# Reading mutations in a minibinder against a Chromatiales coiled coil

The target is a coiled coil domain-containing protein from Chromatiales, possibly just one domain of it. The site is mostly helical, with charged side chains interspersed with hydrophobic ones.

Target: MNDTSARERFIASTKERLDQLNAEIDKLEARADEVRAESRRKLDAQREEMQQRRDELEKKLREVRAASEAQFDKLKLEAEHAWKAFRNSVNYFRSHFK

Starting minibinder, 89 residues: DRLVRRAEEALEDLRRVQKDSPVIDRLVRRLSRAVRAFAIFGDPRDAPRVRRTIRAARRYVREVASPEQFRRLDREFDEISALLDEASR

Every structure and binding outcome here is a prediction, with no measurement behind it. Each trial mutates the baseline, the best design so far.

## Trial 1

What does asparagine in place of Asp43 do? This binder loop residue forms a salt bridge with target Lys15 but lies near target Asp19, a like charge.

Result: The predicted effect is neutral, and the baseline stays. Asn43 only grazes Lys15, and binder Arg45 loses its bridge to target Glu16. Relief from repulsion may offset the lost attraction.

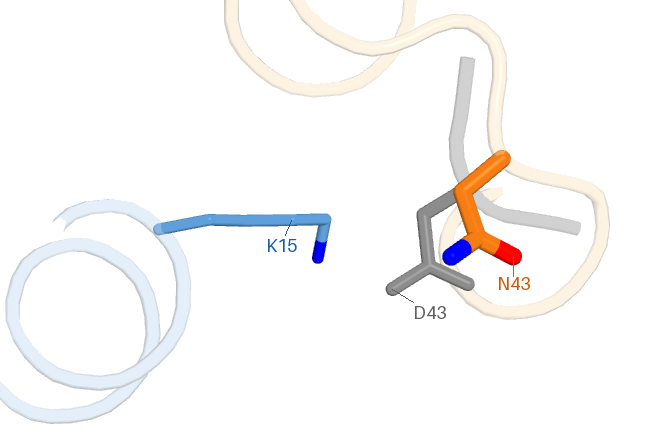
Asparagine in place of Asp43 beside Lys15, with the old side chain gray, the new one orange and target residues blue. Throughout, dashed lines are the polar contacts of just the one model drawn; some don't hold up in repeat predictions, and the text doesn't count them.

## Trial 2

Asp46, in the binder's third helix, also bridges target Lys15 near Asp19. How does alanine fare there?

Result: The predicted effect is strongly negative. No reliable binding pose emerges, suggesting that this carboxylate helps anchor the binder.

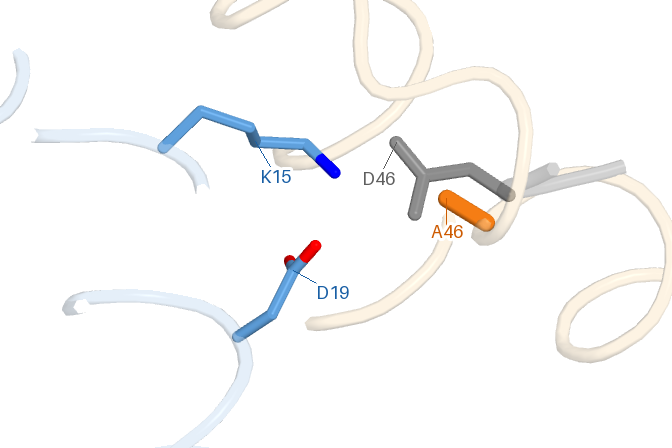
Alanine in place of Asp46, laid onto the earlier pose, with target Lys15 and Asp19.

## Trial 3

Arg33, in the binder's second helix, bridges target Asp26 and rests against the like-charged Arg54. What about tyrosine in its place?

Result: Negative, as predicted binding goes, and the pose is uncertain. A rigid, neutral ring probably cannot replace the flexible arginine's pairing with Asp26.

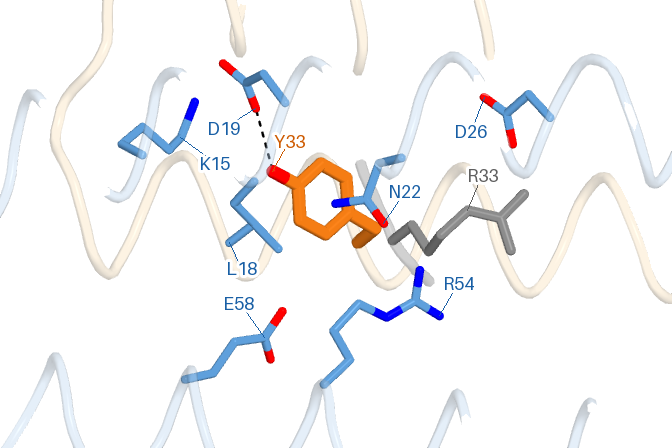
Tyrosine in place of Arg33, with target residues including Asn22, Asp26 and Arg54.

## Trial 4

What follows from serine in place of Ala37, a second-helix binder residue that just brushes target Lys15?

Result: The predicted effect is positive, and Ser37 joins the baseline. It too only brushes Lys15, but binder Arg30 now packs against target Asp26, and binder Asp43 against Lys15. The benefit may be indirect, through a shift in seating.

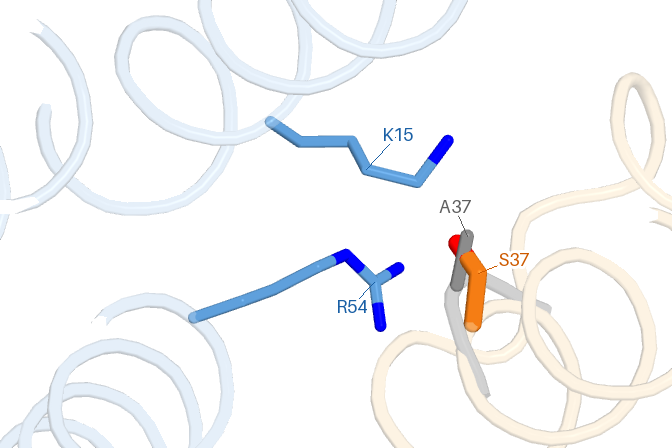
Serine in place of Ala37, with target Lys15 and Arg54.

## Trial 5

Binder Arg29, in the second helix, bridges target Glu29 while pressing against target Arg47. What happens with glycine in its place?

Result: A large positive effect is predicted, so Gly29 is carried forward. It makes no lasting target contact. Binder Pro22 now meets target Ala32, binder Asp20 and Asp25 approach the like-charged target Asp44, and binder Arg33 and Ile40 lose packing against target Arg54 and Arg62, respectively. Removing a bulky positive group beside Arg47 plausibly lets the helix settle differently, outweighing the lost bridge.

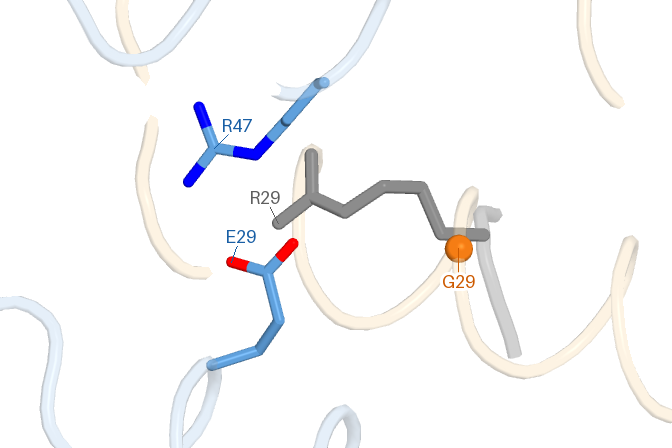
Glycine in place of Arg29, with target Glu29 and Arg47.

## Trial 6

How does methionine do in place of Arg30, which lies against target Asp26 from the binder's second helix?

Result: The predicted effect is negligible, and Arg30 stays. Met30 hardly reaches Asp26, so this contact seems to contribute little.

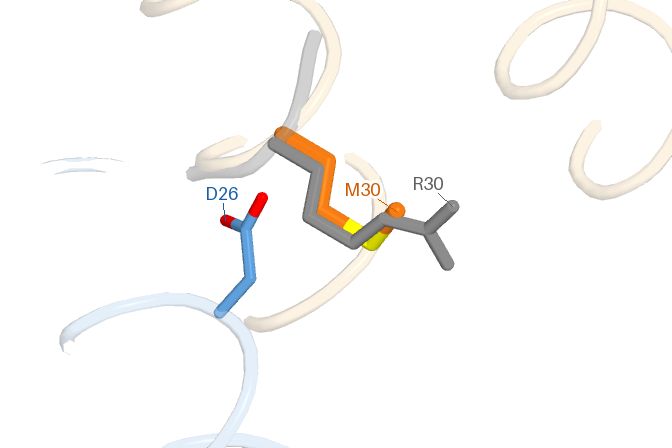
Methionine in place of Arg30, with target Asp26.

## Trial 7

What about asparagine in place of both binder Arg26 and Arg30? The first packs against target Glu29 and Ala30, the second against target Asp26.

Result: The pair has a strongly negative predicted effect. Asn26 keeps only Glu29, Asn30 skims Asp26, and binder Arg45 and Arg49 lose their bridges to target Asp19. Asparagine's short reach and low helix propensity could both matter, though neither mutation is tested alone.

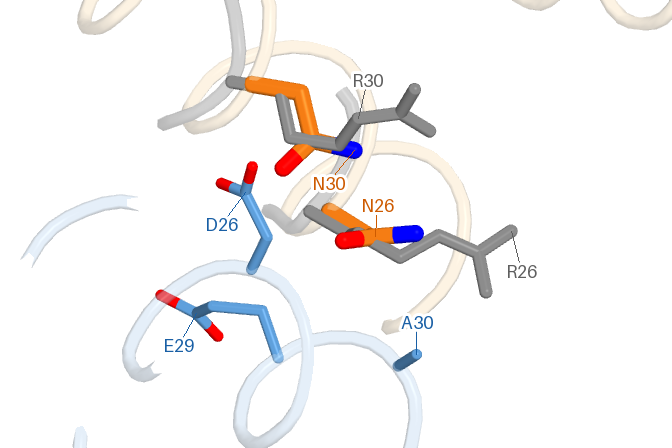
Asparagines in place of Arg26 and Arg30, with target Asp26, Glu29 and Ala30.

## Trial 8

Pro22, early in the binder's second helix, sits against Ala32 in a target loop. What does arginine in its place do?

Result: The predicted effect is sharply negative, with no dependable pose. A compact, rigid ring may suit this small nonpolar contact better than a long charged chain.

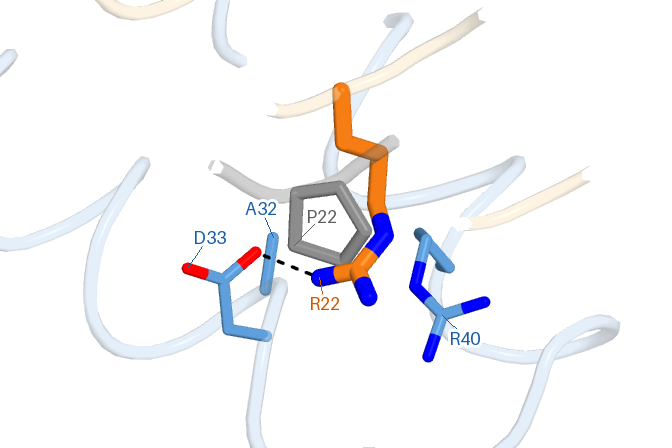
Arginine in place of Pro22, with target Ala32, Asp33 and Arg40.

## Trial 9

Binder Phe41, in the second helix, packs against target Ile11, Lys15, Leu18 and Leu61, while binder Asp43 touches and bridges Lys15. What comes of tyrosine in place of Phe41 with asparagine in place of Asp43?

Result: Together they have a strongly negative predicted effect, and the pose becomes unreliable. Adding a hydroxyl at a hydrophobic patch while removing a neighboring salt bridge may weaken the same region twice.

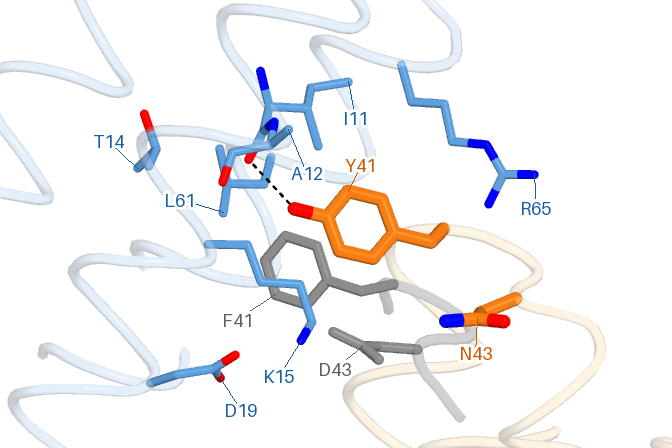
Tyrosine in place of Phe41 and asparagine in place of Asp43, with target residues including Ile11, Lys15 and Leu61.

## Trial 10

Binder Arg33 now lies along target Asn22 and Ile25 and bridges Asp26. Binder Ile40, in the same helix, touches target Glu58 and has a backbone hydrogen bond with Arg65. How do glutamate in place of Arg33 and aspartate in place of Ile40 fare?

Result: The prediction shows a large negative effect and no trustworthy pose. Each new acid would face a target acid, Asp26 or Glu58, so either could be responsible.

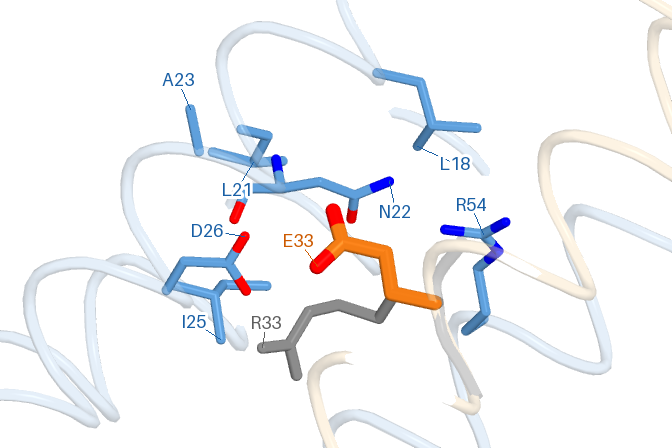
Glutamate in place of Arg33, laid onto the earlier pose, with target residues including Asn22, Ile25 and Asp26.

## Trial 11

What about alanine in place of binder Arg33 and lysine in place of binder Asp46, which bridge target Asp26 and Lys15, respectively?

Result: Again the predicted effect is strongly negative, without a clear pose. Both bridges are forfeited and Lys46 would probably repel Lys15, but the two costs cannot be separated.

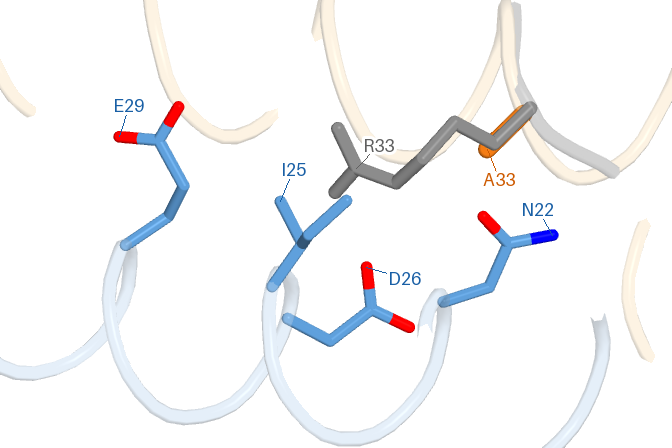
Alanine in place of Arg33, laid onto the earlier pose, with target Asn22, Ile25, Asp26 and Glu29.

## Trial 12

What does leucine do in place of binder Asp46, the partner of target Lys15 near Asp19?

Result: Its predicted effect is heavily negative, and no convincing pose is found. Small and large nonpolar residues both fare badly here, pointing to a need for the charge.

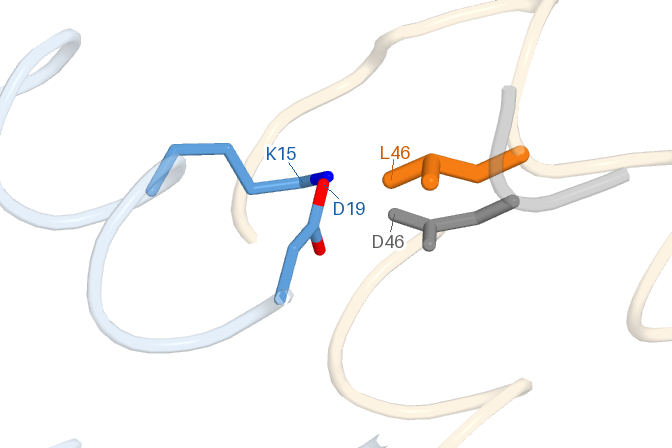
Leucine in place of Asp46, laid onto the earlier pose, with target Lys15 and Asp19.

## Trial 13

How does asparagine in place of binder Asp43 fare in the present baseline, where the aspartate both packs against and bridges target Lys15?

Result: This time the predicted effect is negative. Asn43 keeps the packing but not the bridge, and binder Arg45 again loses target Glu16. The mutation was neutral in Trial 1, so the charge's value seems to depend on how the binder sits.

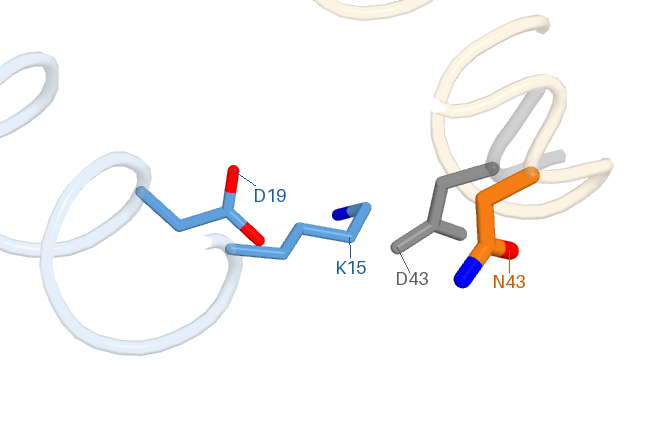
Asparagine in place of Asp43, with target Lys15 and Asp19.

## Trial 14

Binder Ile40 touches target Glu58 and hydrogen-bonds to Arg65 through the backbone, while Arg52, in the binder's third helix, has no consistent target contact. What follows from methionine in place of Ile40 and glutamate in place of Arg52?

Result: The predicted effect is positive, and both enter the baseline. Met40 retains the old contacts and adds target Leu61 and Arg62, while Glu52 makes no steady contact. Methionine's longer, flexible chain is a plausible cause, but a contribution from Glu52 cannot be excluded.

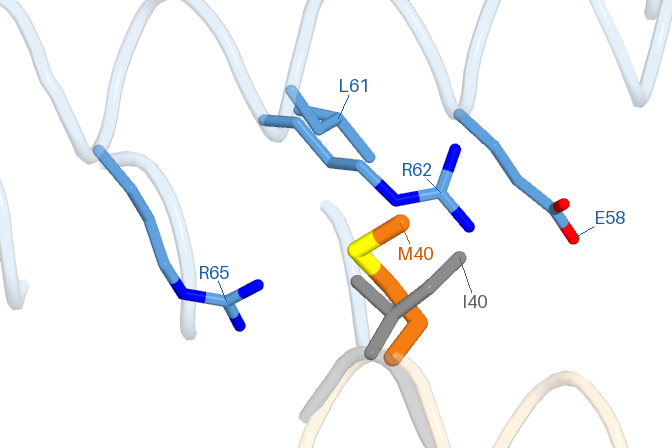
Methionine in place of Ile40, with target Glu58, Leu61, Arg62 and Arg65.

## Trial 15

What happens with glutamate in place of binder Phe41, whose ring meets target Ile11, Lys15, Leu18 and Leu61?

Result: A strongly negative effect is predicted, with no credible pose. Even with Lys15 nearby, a carboxylate is probably too costly among these hydrophobic side chains.

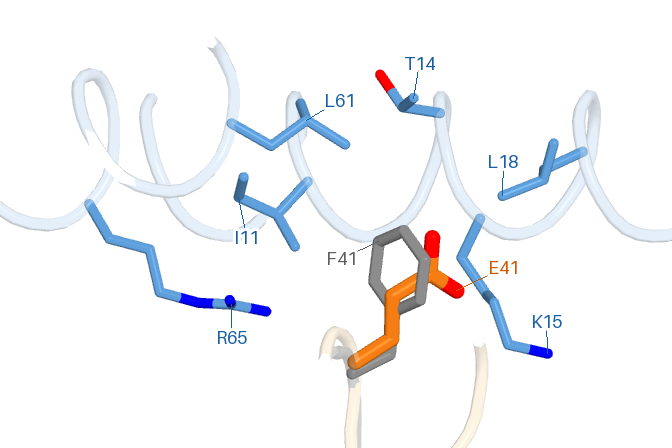
Glutamate in place of Phe41, laid onto the earlier pose, with target residues including Ile11, Lys15, Leu18 and Leu61.

## Trial 16

In the second helix, binder Asp25 touches and bridges target Arg47 near Asp44, while binder Arg26 bridges target Asp26 and packs against Glu29 and Ala30. What about glutamate in place of Asp25 with leucine in place of Arg26?

Result: The predicted effect is about neutral, so neither is kept. Both bridges go, as does the close approach to Asp44, but the packing survives. Unlike asparagine, Leu26 still reaches Ala30, hinting that packing matters more than charge there.

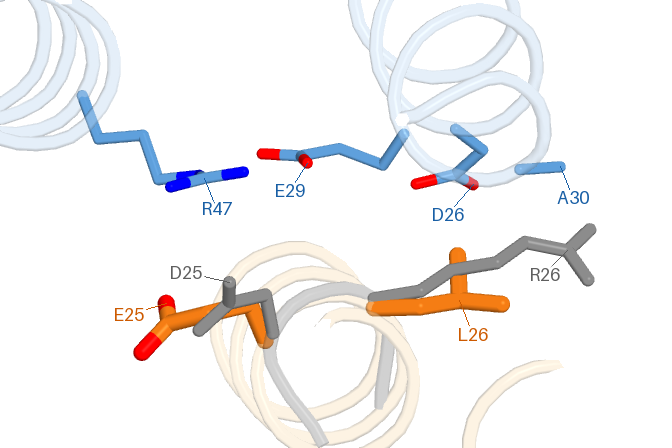
Glutamate in place of Asp25 and leucine in place of Arg26, with target Asp26, Glu29, Ala30 and Arg47.

## Trial 17

What does tyrosine in place of binder Phe41 do by itself, at the patch formed by target Ile11, Lys15, Leu18 and Leu61?

Result: The predicted effect is negative. Tyr41 holds the first three contacts but loses Leu61, perhaps because accommodating the hydroxyl displaces the ring.

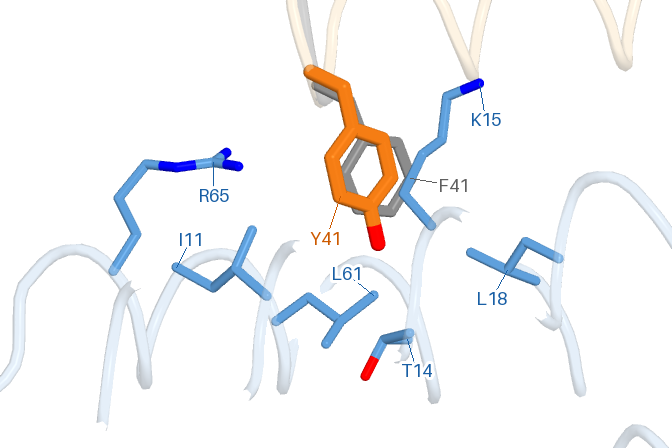
Tyrosine in place of Phe41, with target residues including Ile11, Lys15, Leu18 and Leu61.

## What this target wants from a binder

The best design comes from Trial 14 and carries Gly29, Ser37, Met40 and Glu52. It is predicted to bind far better than the start, with a confidently modelled interface.

Final design: DRLVRRAEEALEDLRRVQKDSPVIDRLVGRLSRAVRSFAMFGDPRDAPRVRETIRAARRYVREVASPEQFRRLDREFDEISALLDEASR

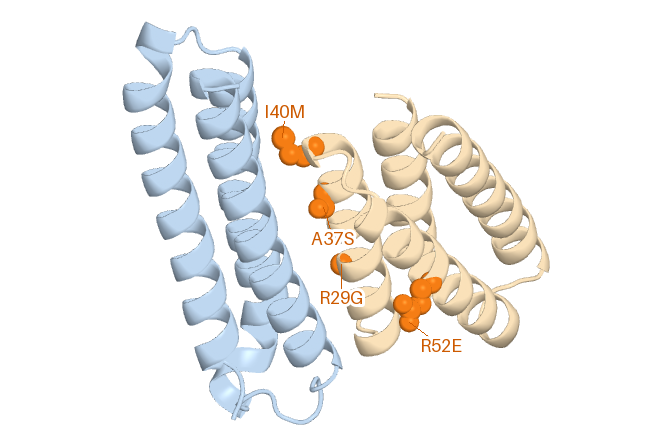
The final complex, with the target pale blue, the binder pale orange and side chains that differ from the start as orange spheres.

The predictions favor phenylalanine at binder position 41, against target Ile11, Leu18 and Leu61, with methionine beside it at 40, though that mutation was only tested with Glu52. They favor aspartate at binder position 46 and, less strongly, at 43, both facing target Lys15. Along the binder's second helix they prefer Pro22, a side chain at 26 that reaches target Ala30, serine at 37, and arginine at 33, which finally packs against target Asn22 and Ile25. Binder Arg36 bridges target Asp55 and Glu58, and binder Arg45 and Arg49 bridge target Asp19, but these positions were never varied.

The predictions argue against polar groups at binder position 41, losing the acid at 46, and replacing Pro22 or Arg33. They also prefer glycine to arginine at 29, beside target Arg47: a salt bridge may not be worth keeping when the same side chain crowds a like charge.